Interviewer: The target is CDP-paratose 2-epimerase from Chloroflexota: MNSQTLVNSPLEKSFNFFANAGNLDRITPPWLRFKIITKTPIMMSRGTEIQYRLKIHRVPVSWTSEIALWEPPVRFVDRQLAGPFKYWNHLHQLSEDGAGRTLITDQVEYRVPFGKFAHSIFVGNDLLKIFEFRNQEVEKILS

The starting design is a 77-residue minibinder: MKTLEERYEELARRMREALQRGDADEFYRLVEELENDPELARFIMEEDGLSPAEFAALMRFMAIVGAELIEEARKAQ

Where do they meet?

Designer: The site is largely hydrophobic. Target F117 lies against binder Y8, L11, A12, M15, L34 and I44. Target F114, in a loop, meets binder L50 and helix 4, while target I121 and F122 meet helices 1 and 4. The binder also reaches the target's strands and loop from K55 to P60. All structures and outcomes here are computed, not measured in an assay.

Interviewer: Binder L11 in helix 1 and L34 in helix 2 both touch target F117. True or false: L11Q + L34Y would cost some binding.

Designer: True, predicted binding falls sharply, and no reliable complex emerges. A polar glutamine may suit the phenyl ring poorly, or tyrosine may crowd it.

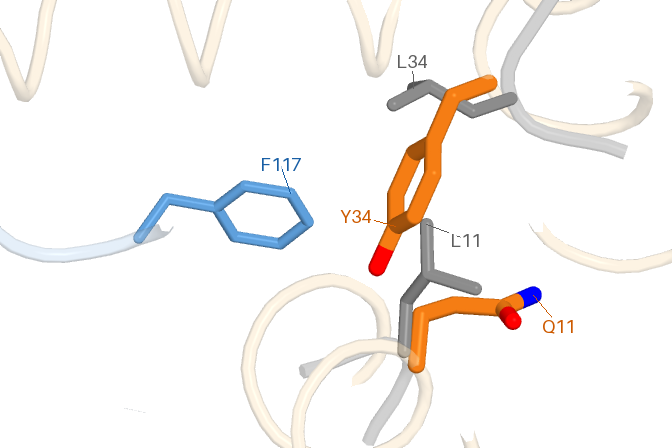
L11Q + L34Y near target F117, overlaid on the earlier pose, with old side chains gray, new ones orange and target residues blue. Only one of the repeated predictions is pictured each time, with dashes for its possible hydrogen bonds; the description keeps to bonds found in a majority of the models.

Interviewer: Binder L58, in helix 4, rests against target F114. Does L58I make the association less stable?

Designer: Yes, it is predicted to be far less stable, with the binder's placement uncertain. Isoleucine matches leucine in size but branches next to the backbone, which may fit this helical position badly.

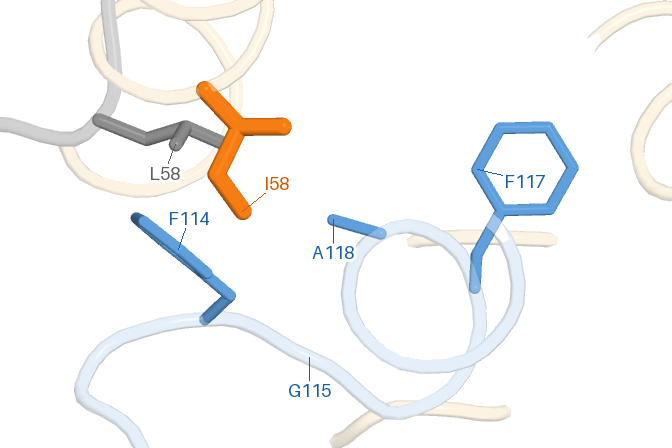
L58I with target F114, G115, F117 and A118.

Interviewer: Binder L50, in a loop, also touches target F114. Is binding worse or better with L50K?

Designer: Much worse in the prediction, which gives no dependable structure. A charged side chain is probably a poor cover for that aromatic ring.

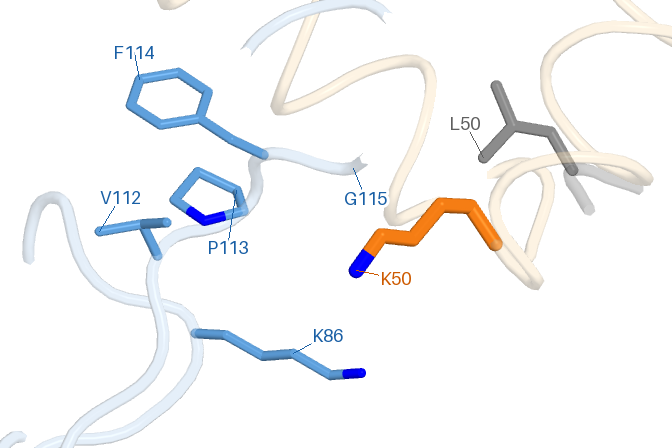
L50K with target K86 and V112 to G115.

Interviewer: In helix 1, binder Y8 and L11 touch target F117, and Y8 hydrogen-bonds to its backbone. True or false: Y8M + L11A strengthens binding.

Designer: False; computed binding is far weaker, and the pose is unresolved. Methionine lacks tyrosine's ring and hydroxyl, and alanine offers less surface, but this variant cannot separate their effects.

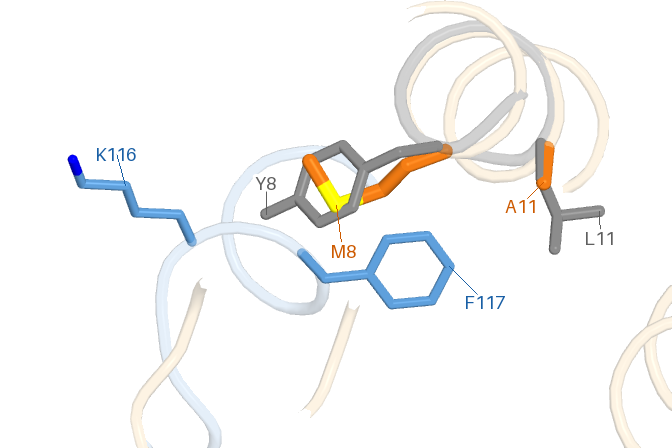
Y8M + L11A near target K116 and F117, overlaid on the earlier pose.

Interviewer: Back to binder L58, against target F114. Where does L58F stand relative to the starting design?

Designer: Ahead in predicted binding, so it becomes the best design so far. F58 keeps target F114 and also reaches F117 and A118, although binder L34 loses touch with F117. The larger ring seems to bridge the target's loop and helix.

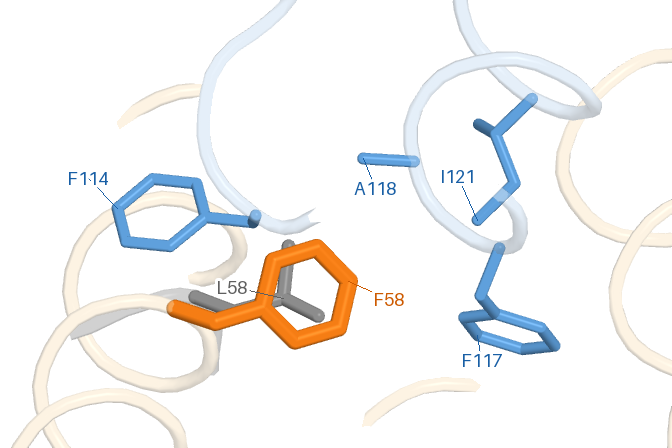
L58F with target F114, F117, A118 and I121.

Interviewer: Binder L19, in helix 1, contacts target H57, I121 and F122. Binder E72, in helix 4, forms a salt bridge with target K55 and touches P60. Does L19S + E72F outperform the best design so far?

Designer: No, it is predicted to underperform badly. S19 hydrogen-bonds to target H57, F72 lies against target R58, and binder Q20 gains a hydrogen bond to target D126. These apparently cannot make up for the lost hydrophobic contacts, the lost salt bridge, or both.

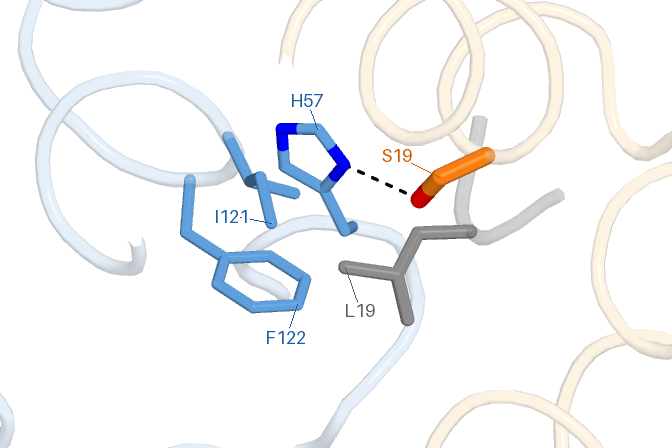
L19S with target H57, I121 and F122.

Interviewer: Binder R21, in helix 1, only grazes target R58, and binder L50 meets target F114. True or false: R21P + L50I would cost some binding.

Designer: False; predicted binding is about the same, and the pair is not kept. Both contacts persist. Isoleucine preserves the hydrophobic character, and proline may be tolerated because it sits at the helix's end.

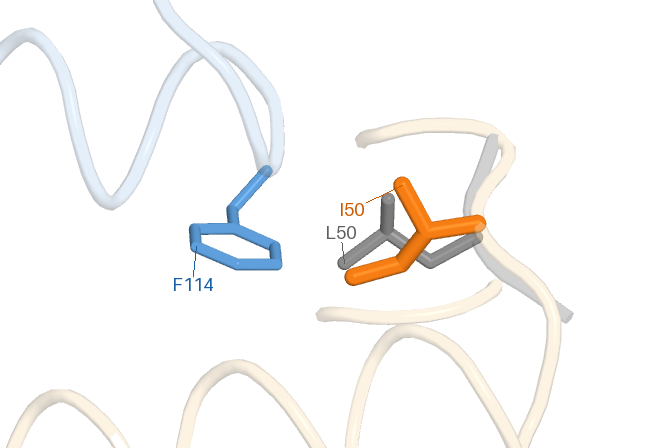
L50I with target F114.

Interviewer: Binder L19 meets target H57, I121 and F122. Binder D48, in helix 3, touches target G115 and K116 and hydrogen-bonds to the backbone of K116 and F117. Does L19F + D48S make the association less stable?

Designer: No, the modelled association becomes more stable, and both mutations carry forward. F19 gives up target I121 but adds I56 and V59. S48 keeps target G115 and the bond to F117's backbone, while binder Y8 loses its own bond there. Binder F27 now meets target F122, and binder E47 meets target K116. The new ring may fill the site better, though neither mutation is tested alone.

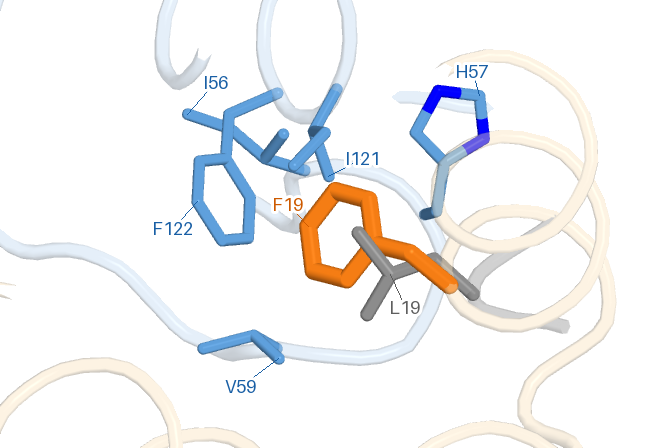
L19F with target I56, H57, V59, I121 and F122.

Interviewer: Binder M15, in helix 1, touches target F117 and I121, and binder M62, in helix 4, touches target F122. Is binding worse or better with M15L + M62L?

Designer: Better, by prediction, so this is the new best design so far. The leucines touch the same residues, so the contacts don't explain the gain. Perhaps leucine, being less flexible than methionine, costs less to hold in place.

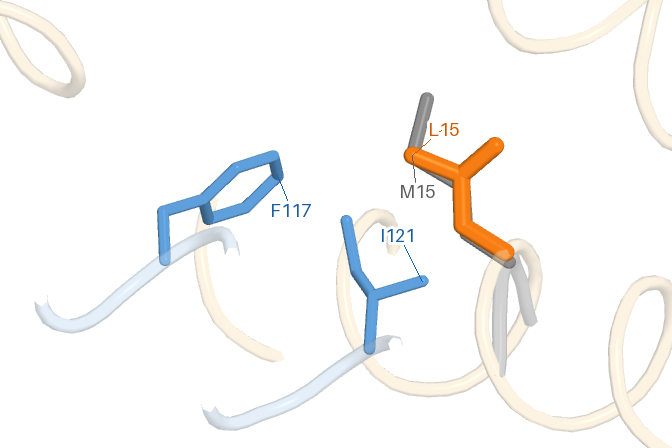
M15L with target F117 and I121.

Interviewer: Binder R16, in helix 1, hydrogen-bonds to the backbone of target S120 and touches I121. Binder L50 covers target F114. True or false: R16Q + L50R strengthens binding.

Designer: False; it is expected to be much weaker, with no trustworthy pose. Arginine, like lysine earlier, probably puts charge where target F114 favors hydrocarbon. Losing binder R16 may contribute too.

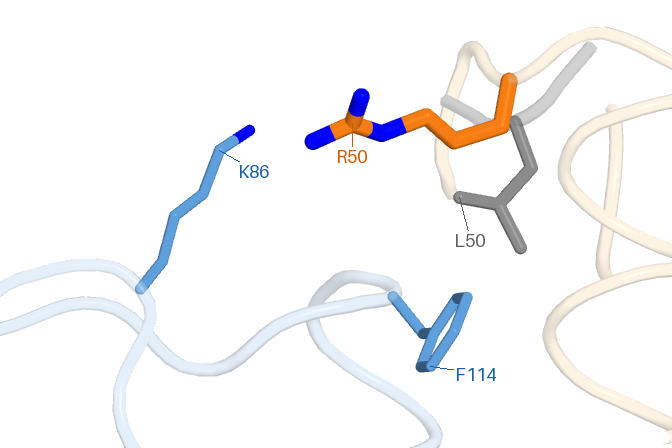
L50R near target K86 and F114, overlaid on the earlier pose.

Interviewer: Binder L11 still lies against target F117. Where does L11A alone stand relative to the best design so far?

Designer: About level in predicted binding, so leucine stays. Alanine still reaches target F117, though binder F19 loses target V59. This points to Y8M, or the combination, as the trouble in Y8M + L11A, but the surrounding design has changed since then.

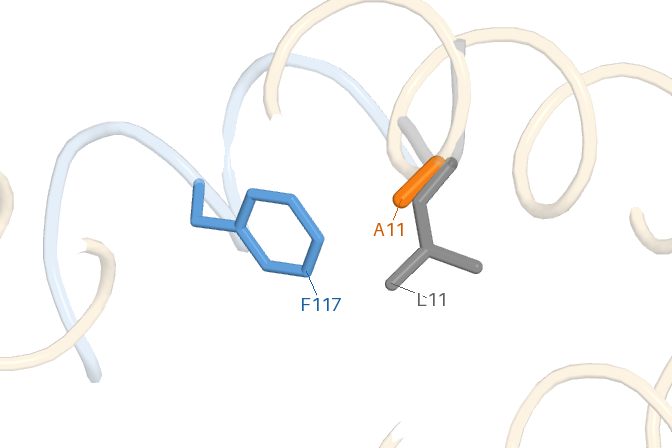
L11A with target F117.

Interviewer: Binder A12, in helix 1, touches target F117, and binder L62 touches target F122. Does A12G + L62I outperform the best design so far?

Designer: No, its computed binding is far poorer, and no clear arrangement emerges. Glycine removes a contacting methyl group and can loosen a helix, while isoleucine changes the branching. Either could be responsible.

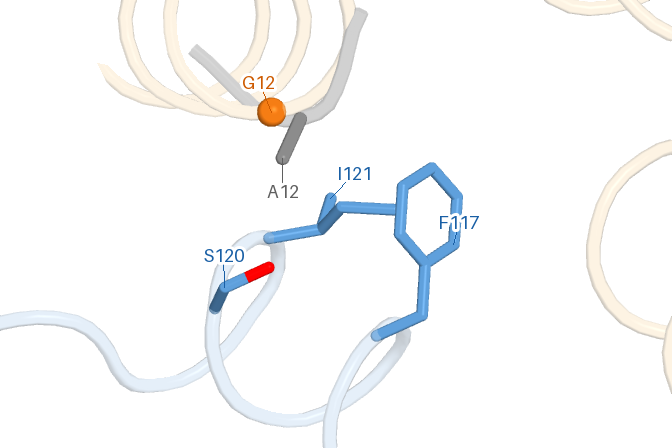
A12G near target F117, S120 and I121, overlaid on the earlier pose.

Interviewer: Binder F19 sits among target I56, H57, V59 and F122, and binder G22, in a loop, just brushes target R58. True or false: F19Y + G22Q would cost some binding.

Designer: True, the predicted loss is large. Y19 hydrogen-bonds to target H57 and D126 but leaves I56 and V59, and Q22 makes no lasting contact. Binder helix 4 picks up target H57, while binder S48 loses its backbone hydrogen bond. Satisfying the new hydroxyl may pull the interface into a poorer fit, though losing the loop's glycine could also matter.

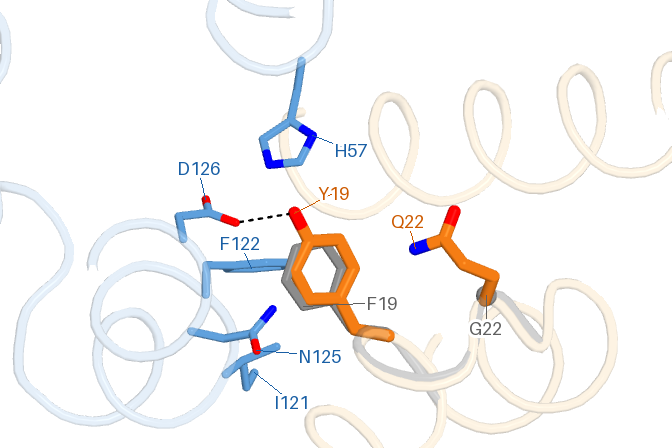
F19Y + G22Q with target H57, I121, F122, N125 and D126, the old binder overlaid on the new pose.

Interviewer: Binder L15 contacts target F117 and I121, and binder V65, in helix 4, contacts target F122. Does L15P + V65L make the association less stable?

Designer: Yes, far less stable in the prediction, and the binder cannot be placed reliably. Proline within helix 1 probably disrupts its backbone hydrogen bonding, and the larger leucine might crowd target F122.

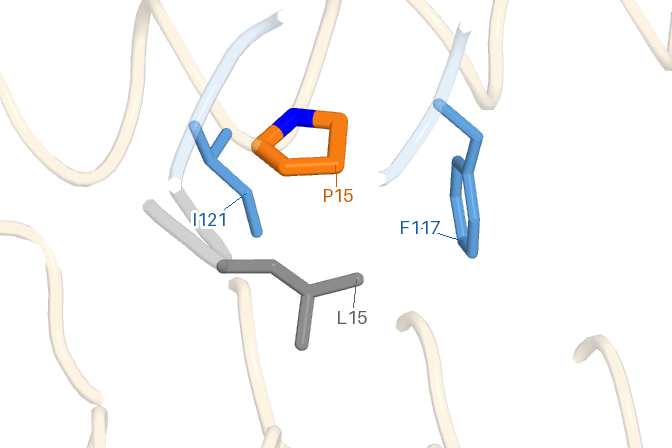
L15P with target F117 and I121.

Interviewer: In helix 4, binder M59 has no consistent target contact, while binder E68 lies against target V59 and P60. Is binding worse or better with M59L + E68I?

Designer: Predicted binding is better, and both mutations are kept. Binder L59 still makes no regular contact, and I68 touches just target V59. A hydrophobic side chain plausibly suits that valine better than a carboxylate does, but M59L could help within the binder.

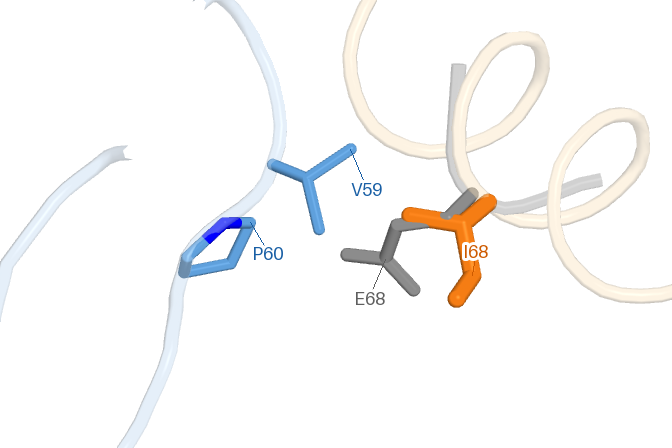
E68I with target V59 and P60.

Interviewer: Binder F58 spans target F114, F117 and A118. True or false: F58M strengthens binding.

Designer: False; modelled binding gets weaker, so phenylalanine stays. Methionine keeps target F114 and F117 but misses A118. Taken with leucine and isoleucine, this suggests that a broad, rigid ring fills the space best.

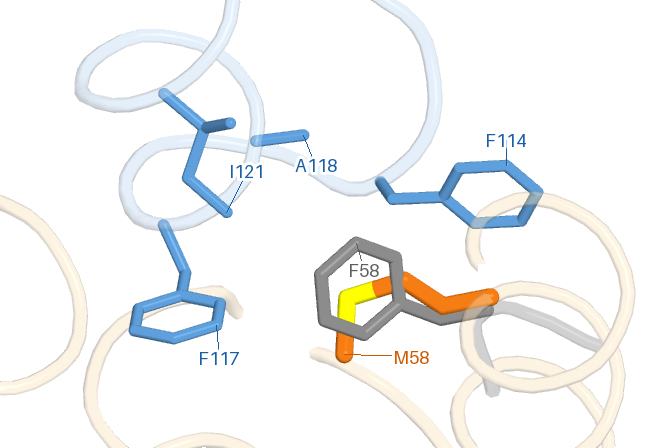
F58M with target F114, F117, A118 and I121.

Interviewer: Binder E47, in helix 3, forms a salt bridge with target K116, and binder E72 touches target P60. Where does E47N + E72R stand against the best design so far?

Designer: Far behind in predicted binding, with no convincing pose. Asparagine cannot keep the salt bridge, and arginine may be repelled by target K55 and R58. Both variants that replace binder E72 fare badly, but each carries another mutation.

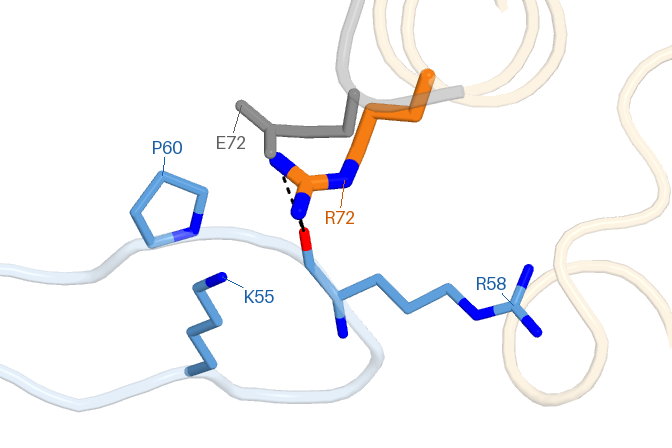
E72R with target K55, R58 and P60.

Interviewer: Which design is best overall?

Designer: The one carrying M15L + L19F + D48S + L58F + M59L + M62L + E68I. It is predicted to bind far better than the start, with a confidently modelled interface. Its sequence is: MKTLEERYEELARRLREAFQRGDADEFYRLVEELENDPELARFIMEESGLSPAEFAAFLRFLAIVGAILIEEARKAQ

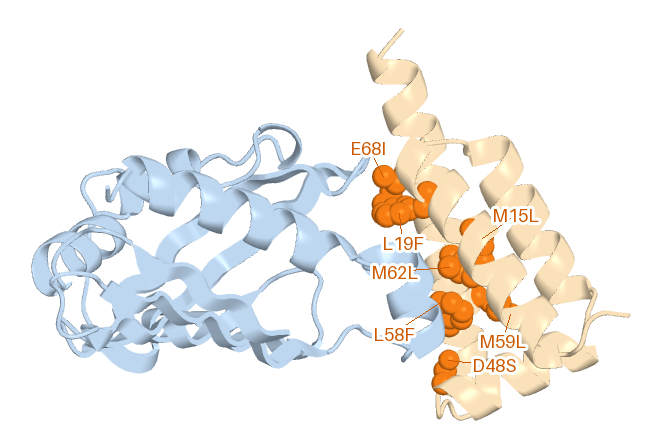
The final complex, with the target pale blue, the binder pale orange and side chains that differ from the start as orange spheres.

Interviewer: What does this target want from a binder?

Designer: The predictions favor close hydrophobic packing around target F114, F117 and F122. Binder Y8, A12, L15 and I44 surround target F117, along with position 11, where leucine or alanine serves. Binder A57, F61 and a leucine or isoleucine at 50 cover target F114. Phenylalanine at binder position 58 links those patches, and is the only gain traced to a single mutation. Binder F19, F27, F61, L62 and V65 meet target F122, while F19 and I68 extend the nonpolar surface to target V59.

At the edges, the favored design has binder R16 and S48 hydrogen-bonding to the target's backbone, and glutamates at binder 47 and 72 near the target's basic residues.

The predictions argue against positive charge at binder position 50 and isoleucine at 58. With less certainty, because the mutations come in pairs, they also disfavor hydroxyl groups at 19, glycine or proline in the middle of helix 1, and giving up those glutamates. Here, variants that gain hydrogen bonds while losing hydrophobic contact are predicted to bind worse.